Q: Which surface of the target does this binder cover? The target is a Bacillales pullulanase, possibly a single domain of it, and the binder is a nanobody.

Target sequence: MIKITEFTVEKINDPFGILTGDRYEYMLELDVPEDDELYTETGVSVKVIFRVEDGNRGIVKYDLMDKATSQPMDFELEDDEYAAIESFCLSNLPEEA

Starting nanobody: QVQLVESGGGLVQAGDSLRVSCAGSGFTSSIIFTGWFRQAPGKEREFVASILATGDTKYADSVRGRFTISRDNAESMMYLQMNSLKPEDTAVYYCAATSEIVRSRERPENYEYWGQGTQVTVSS

Modelled complex:
Amino acid sequence: MIKITEFTVEKINDPFGILTGDRYEYMLELDVPEDDELYTETGVSVKVIFRVEDGNRGIVKYDLMDKATSQPMDFELEDDEYAAIESFCLSNLPEEA
Amino acid sequence: QVQLVESGGGLVQAGDSLRVSCAGSGFTSSIIFTGWFRQAPGKEREFVASILATGDTKYADSVRGRFTISRDNAESMMYLQMNSLKPEDTAVYYCAATSEIVRSRERPENYEYWGQGTQVTVSS
């Protein structure tokens, strides 16, 4: 089972008011079991751009990366893994999200 | 510590409705999957339904259209409304939760926390 061990979240500025809703950048640090295909010795990070607006909340994009090198990993999340990250991001937004 | 307590089970007749509840305590922001499983005598524990904070829901085929999972964020409660109950729905119903990212929310082995269960018995 994969655990989120640390995260940061930062609201993305939209000074021109062009984007619909609010955008947040998450950096998630994952603890991946050695027997999982996502395992790396240095760890896995996930960068998530998360949108919040009335009636539309979710991941805009995500990037899986090696934590130490920031090199992109050539994997796609399975459906329930994606849903889990989406739920985590929704549940951890800064107040006033 | 995360604790889950089910309630609302009982004996009903086929065609009746029943609502079971799961009260959670000790939750952190890291709880990701929550849902219901059930176990009939002599059978393996099976997936019933799940709901995430996003409103994303999943139902076992055997209950789709009859059961509705919901949550009350203000009271840390999760509910399973069971309509058009059948004798085949007789089981111990378990509330489950996990803080982990899993490949499938439908597998009981992927859940860290379990309630003690509530018995639902549907007579014909």

A: It covers one face of a helix, from Asp80 to Asn92, together with the target's N-terminal residues and nearby acidic loops. Numbering runs sequentially along each chain and follows no antibody scheme. Every structure and effect on binding here is computed, not measured.

Q: What does the first round, Ile32Leu in the binder's CDR1, do?

A: Ile32 rests on the target's Ala84. The edit is predicted to be harmless, with no real gain, so it is not kept. Leucine touches the target's Ala84 and Phe88, and the binder's Arg103 gains a salt bridge to Glu81. A similar hydrophobic side chain apparently serves equally well.

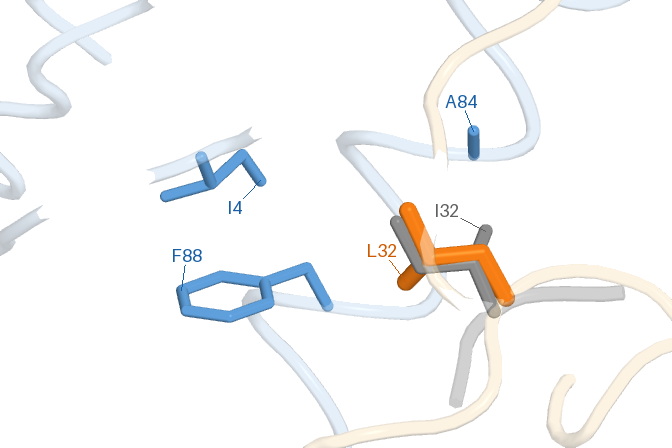
Ile32Leu, with the old side chain gray, the new one orange, and target Ile4, Ala84 and Phe88 blue. The close-ups each come from a single predicted structure, whose polar contacts are dashed; only those that persist from model to model count as bonds in the text.

Q: And the same swap in CDR3, Ile101Leu?

A: Ile101 sits among the target's Ile2, Ile4, Glu81, Ala84 and Ile85, and its backbone hydrogen-bonds to that of Ile2. Predicted binding is reduced. No reliable bound arrangement emerges, but this pocket may need isoleucine's branching near the backbone as well as its hydrophobicity.

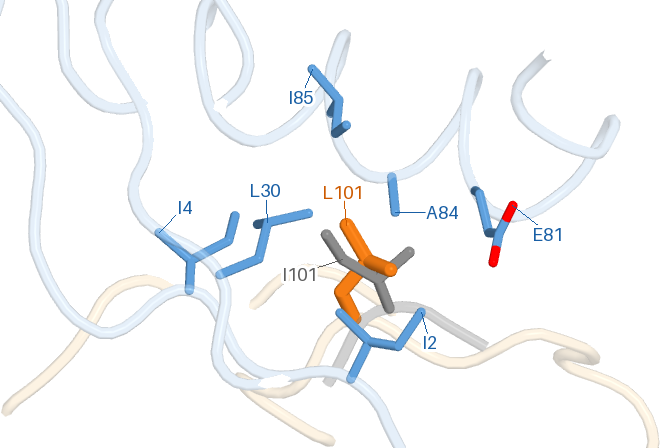
Ile101Leu among target Ile2, Ile4, Ala84 and Ile85.

Q: What about Arg103Lys, further along CDR3?

A: Arg103 forms salt bridges with the target's Glu37 and Glu78. The edit is computed to be strongly favorable and gives the best design so far. Lysine pairs with Asp36 and Glu81 instead, while the binder's Ile32 reaches Phe88. Contacts with Glu81 and Phe88 also appear with Ile32Leu, without benefit, so the gain may come from how lysine's compact charged tip fits between Asp36 and Glu81.

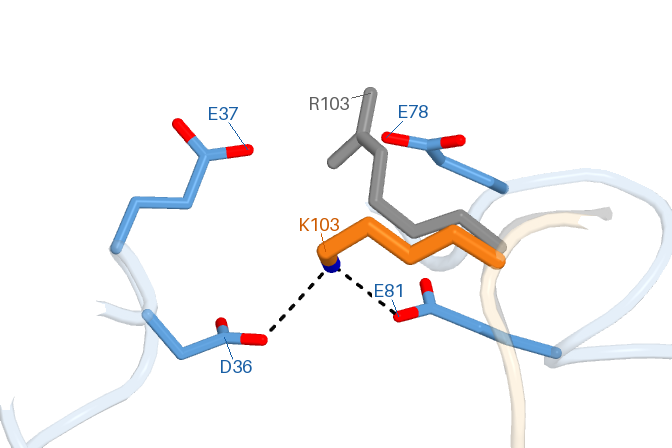
Arg103Lys beside target Asp36, Glu37, Glu78 and Glu81.

Q: With Lys103 carried forward, how does Glu109Tyr fare?

A: Glu109, in CDR3, only grazes the target's Met1. Predicted binding is about unchanged, and glutamate stays. Tyrosine finds no lasting contact, which suggests a position at the margin of the interface.

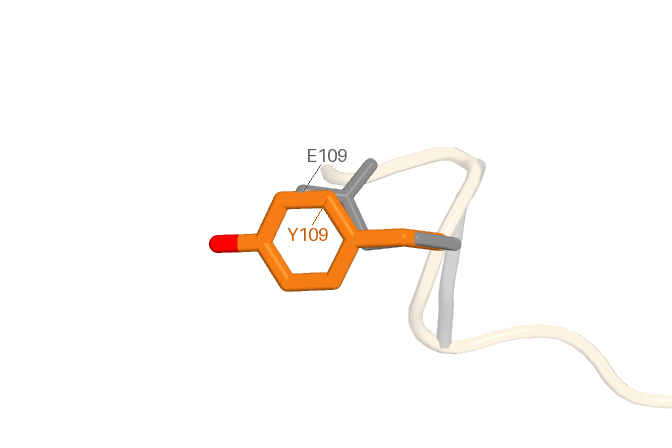
Glu109Tyr, with no target residue near enough to draw.

Q: What happens with Ile32His?

A: Ile32 now lies against the target's Ala84 and Phe88. Histidine is predicted to be very harmful. The binder cannot be placed with confidence, perhaps because a polar ring suits this nonpolar patch poorly.

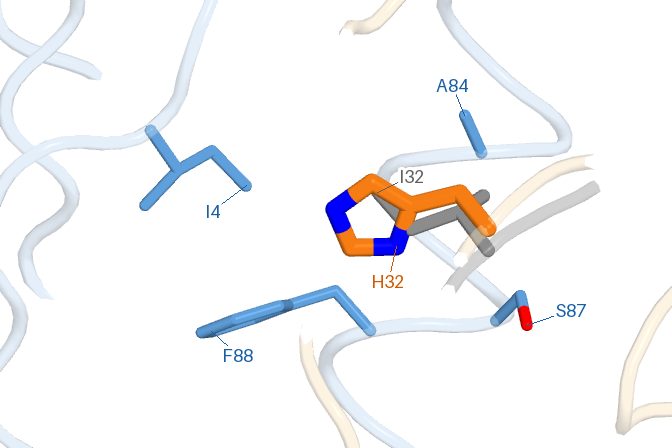
Ile32His near target Ile4, Ala84, Ser87 and Phe88.

Q: And Ile32Val + Ile101Asn together?

A: Ile32 covers the target's Ala84 and Phe88, and Ile101 fills the pocket between the N-terminal segment and the helix. Predicted binding is sharply reduced, with no dependable pose. Burying a polar amide among isoleucines is a plausible cost, though the shorter valine may contribute.

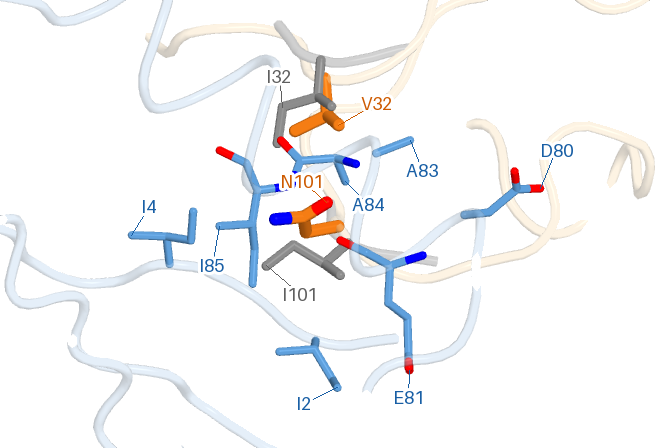
Ile32Val + Ile101Asn laid onto the earlier pose, with target Ile2, Ile4, Ala84 and Ile85.

Q: What comes of Phe33Glu + Thr54Ser?

A: Phe33 in CDR1 leans on the target's Asp80 and Ala84, and Thr54 in CDR2 on Glu86, Ser87 and Leu90. The pair is computed to be highly unfavorable, and its placement is uncertain. Glutamate could repel Asp80, while serine gives up a methyl group for packing; the two effects cannot be separated.

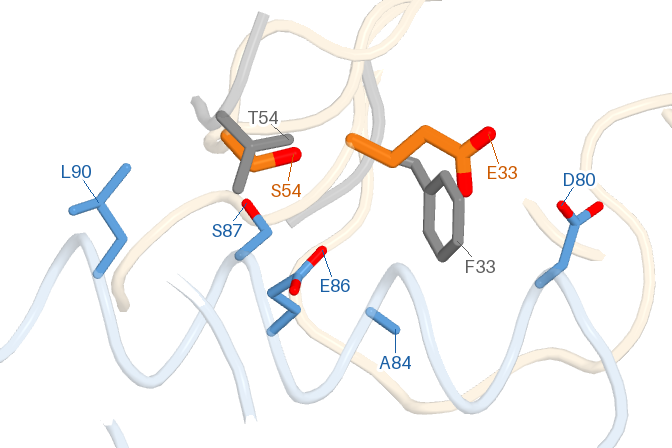
Phe33Glu + Thr54Ser laid onto the earlier pose, with target Asp80, Ala84, Glu86, Ser87 and Leu90.

Q: How about Ile32Ala + Ile101Thr?

A: These isoleucines meet at the target's Ala84 and cover the nonpolar surface around it. Replacing both is predicted to be very harmful, leaving no trustworthy complex. Threonine keeps isoleucine's branching, but both new side chains are smaller, so lost hydrophobic bulk is a likely cause.

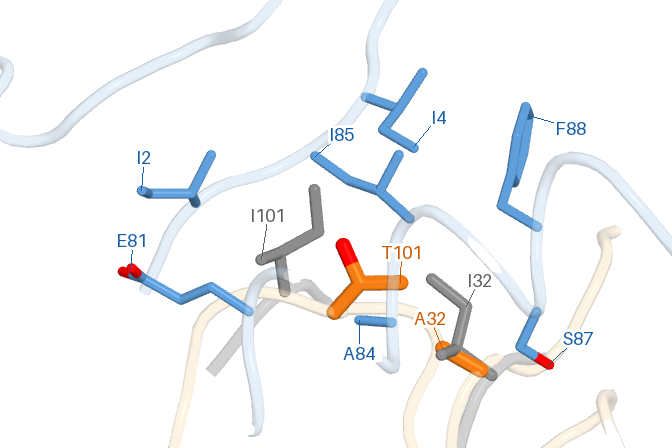
Ile32Ala + Ile101Thr laid onto the earlier pose, with target Ile2, Ile4, Ala84 and Phe88.

Q: What does Val102Pro do in CDR3?

A: Val102 touches the target's Met1. Predicted binding is greatly reduced, and no clear pose results. Proline restricts the backbone and lacks an amide hydrogen, so it may distort the loop that positions the binder's Ile101 and Lys103.

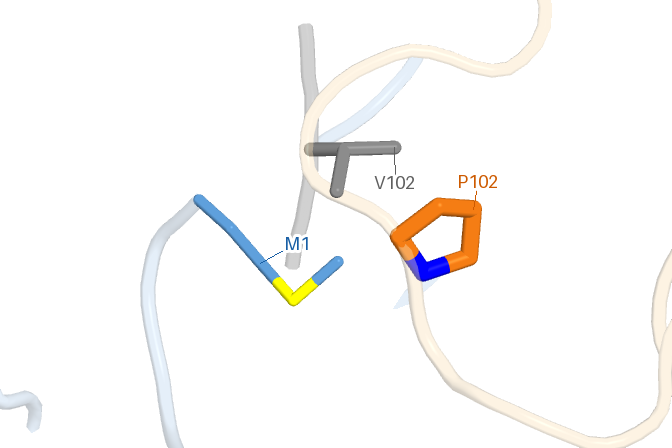
Val102Pro beside target Met1.

Q: And Phe33His + Glu109Arg?

A: Phe33 contacts the target's Asp80 and Ala84, while Glu109 brushes Met1. This round is computed to be strongly unfavorable. His33 keeps Ala84 but loses Asp80, and Arg109 still hardly reaches Met1. In CDR2, Ala53 loses its backbone hydrogen bond to Ser87, and Thr54 its contact with Glu86. Histidine loosening the hold on the helix seems the likelier cause, though neither edit is tested alone.

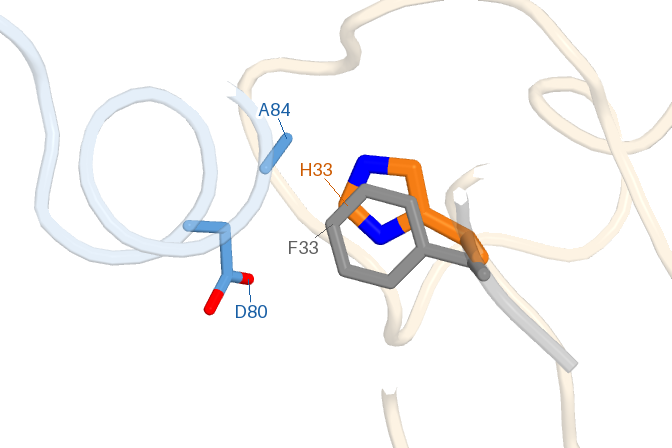
Phe33His beside target Asp80 and Ala84.

Q: What follows from Glu100Leu + Ser104Asp, both in CDR3?

A: Glu100 lies against the target's Met1, and Ser104 skims Asp80. Predicted binding is improved, so both edits join Lys103 in the best design so far. Leu100 contacts Met1 and Lys3, and the binder's Val102 trades its Met1 contact for a backbone-to-backbone hydrogen bond with Glu81. Asp104 sits near the like-charged Asp80, which would normally be a cost. Leucine's packing and the new hydrogen bond may outweigh that, but the credit belongs to the pair.

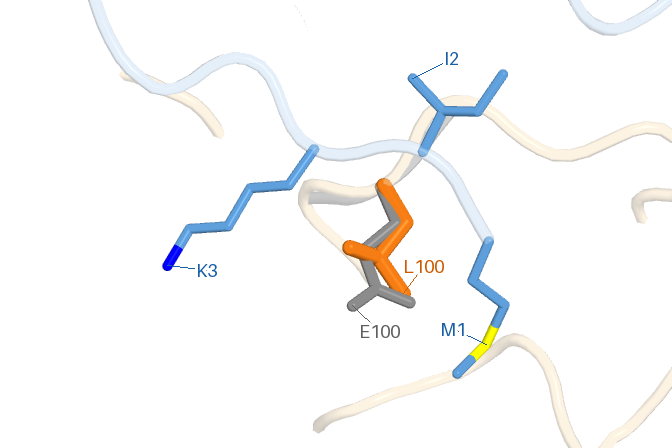
Glu100Leu beside target Met1, Ile2 and Lys3.

Q: From there, what about Thr54Gly + Arg105Lys?

A: Thr54 rests on the target's Glu86, Ser87 and Leu90. Arg105, in CDR3, holds Asp80 through a salt bridge, packing and a backbone hydrogen bond. The combination is predicted to be very harmful, with no settled pose. Glycine removes the side chain, and lysine keeps the charge without arginine's broad hydrogen-bonding group; either could matter.

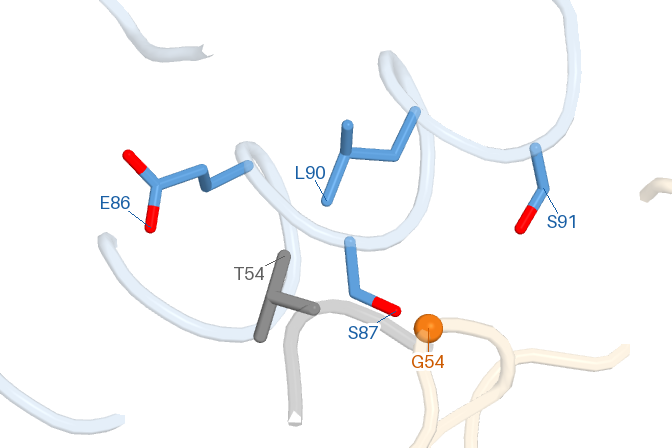
Thr54Gly near target Glu86, Ser87, Leu90 and Ser91.

Q: How does Ser29Glu + Leu52Trp turn out?

A: Ser29 in CDR1 just reaches the target's Asn92, and Leu52 in CDR2 sits on Ala83 and Ser87. Predicted binding is much reduced, and the new contacts are unresolved. Tryptophan may be too large against the helix, though extra negative charge near an acidic target could also hurt.

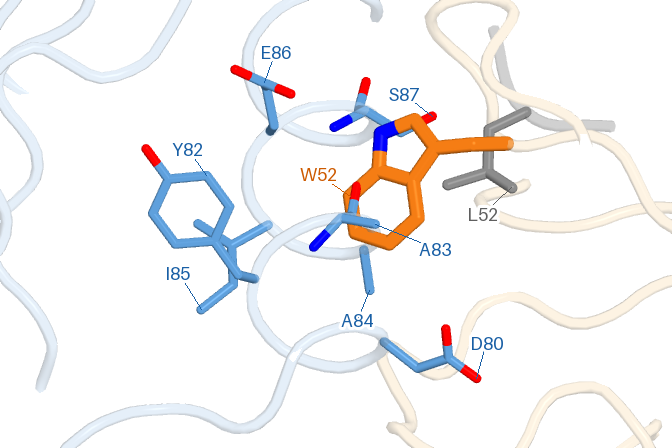
Leu52Trp laid onto the earlier pose, with target Ala83, Ala84 and Ser87.

Q: What does Phe33Tyr change?

A: The Phe33 ring lies over the target's Asp80 and Ala84. Adding a hydroxyl is computed to be about neutral, and it is not kept. Tyrosine retains Ala84 and hydrogen-bonds to the Asp80 backbone, and the binder's Lys58 gains a salt bridge to Asp80. However, Ile101 loses the target's Ile85, and Val102 its bond to Glu81, so gains and losses may cancel.

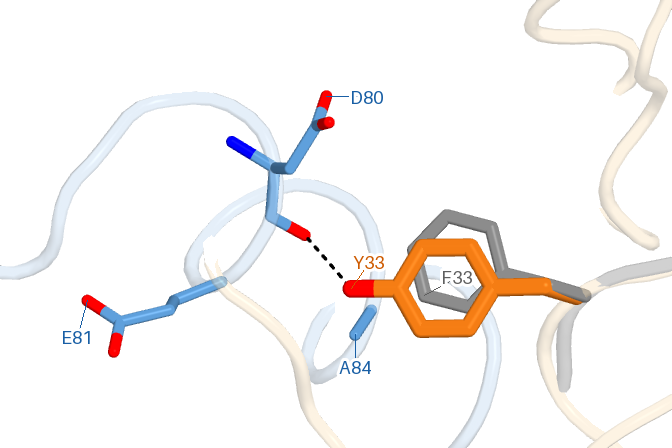
Phe33Tyr beside target Asp80, Glu81 and Ala84.

Q: And Leu52Ile + Val102Asn?

A: Leu52 meets the target's Ala83 and Ser87, and Val102 bonds to Glu81 through the backbone. Together the edits are computed to be highly unfavorable. With no credible pose, contacts cannot explain it; altered branching against the helix or a reshaped CDR3 are both possible.

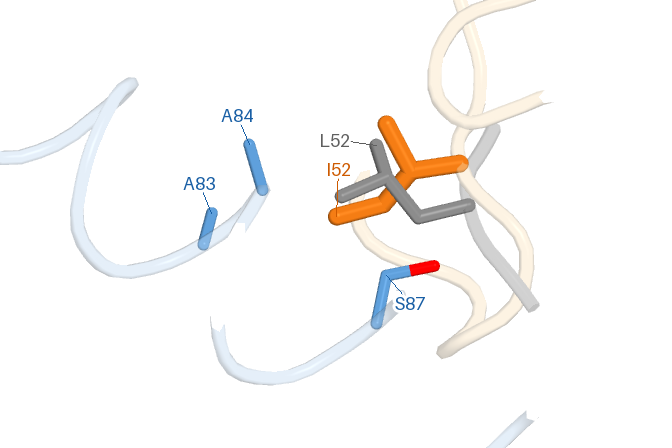
Leu52Ile beside target Ala83, Ala84 and Ser87.

Q: What about Leu52Tyr + Asp104Glu?

A: Leu52 again starts on the target's Ala83 and Ser87, with Asp104 close to Asp80. Predicted binding is severely reduced, and the binder's position is unclear. The ring may crowd the helix, or the longer acid may bring like charges closer.

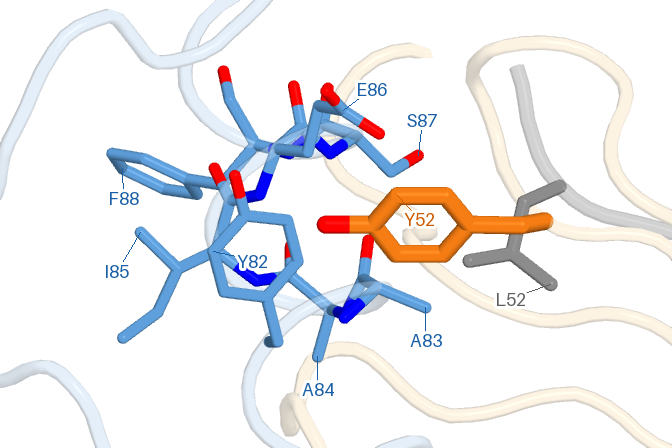
Leu52Tyr laid onto the earlier pose, with target Ala83, Glu86 and Ser87.

Q: How does Ala53Asp + Arg105Gln fare?

A: The backbone of Ala53 hydrogen-bonds to the target's Ser87, and Arg105 pairs with Asp80. This round is predicted to be very harmful and yields no reliable complex. Both edits make the binder more negative opposite an acidic helix, and glutamine cannot form the salt bridge, which plausibly explains the loss.

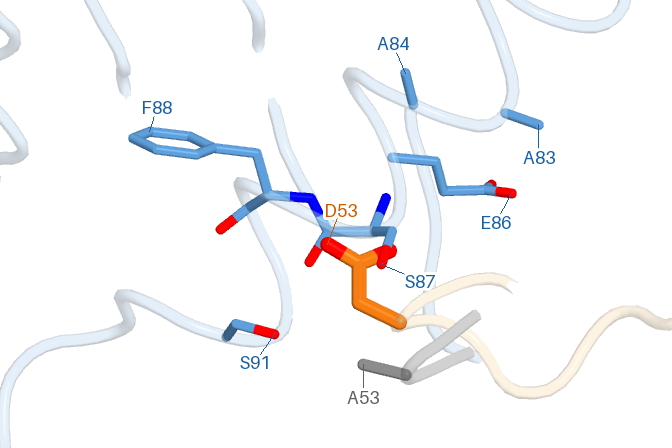
Ala53Asp laid onto the earlier pose, with target Glu86, Ser87 and Ser91.

Q: What happens with Ser29Arg + Glu109Pro?

A: Ser29 and Glu109 make only glancing contact with the target's Asn92 and Met1, respectively. The pair is predicted to be harmless but no real help, and is not kept. Arg29 hydrogen-bonds to the Ile4 backbone and lies against Lys3, whose like charge may offset the gain. The binder's Ser30 picks up a hydrogen bond to Asn92, and Pro109 remains peripheral.

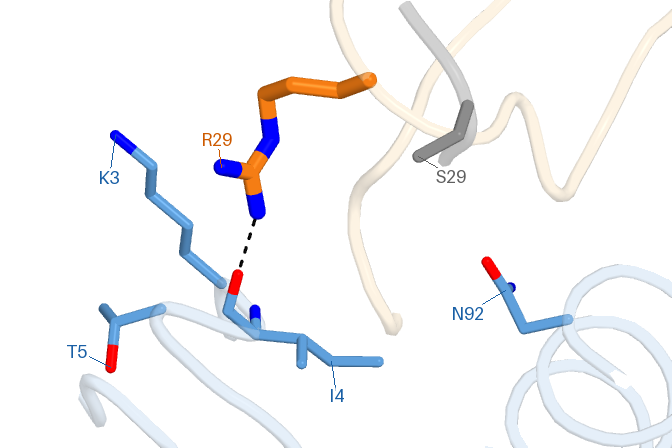
Ser29Arg near target Lys3, Ile4, Thr5 and Asn92.

Q: Which design is best overall?

A: The one carrying Glu100Leu + Arg103Lys + Ser104Asp. Its predicted binding is greatly improved over the start, and its interface is modelled with confidence.

Final sequence: QVQLVESGGGLVQAGDSLRVSCAGSGFTSSIIFTGWFRQAPGKEREFVASILATGDTKYADSVRGRFTISRDNAESMMYLQMNSLKPEDTAVYYCAATSLIVKDRERPENYEYWGQGTQVTVSS

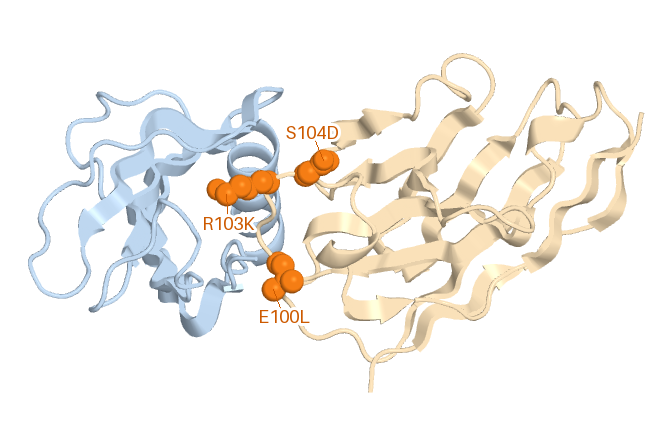
The final complex, with the target pale blue, the binder pale orange, and side chains that differ from the start as orange spheres.

Q: So what does this target want from a binder?

A: The predictions favor a closely fitted hydrophobic center with positive charges beside it. On the binder, that means isoleucine at 101 for the pocket by the target's Ile2, Ile4 and Ile85, isoleucine or leucine at 32, and phenylalanine or tyrosine at 33. Lysine is preferred to arginine at 103, facing the target's Asp36 and Glu81. The binder's Arg105 holds Asp80, and its Leu52, Ala53 and Thr54 follow the helix; these look worth keeping, though they are only ever edited in pairs. Leu100 with Asp104 is favored as a combination, while the marginal positions 29 and 109 accept some changes without benefit.

The predictions argue against proline at 102, histidine at 32, and even leucine at 101. Less certainly, because the evidence comes from paired edits, they disfavor small or polar side chains in the hydrophobic center, large rings at 52, and acids at 33 or 53.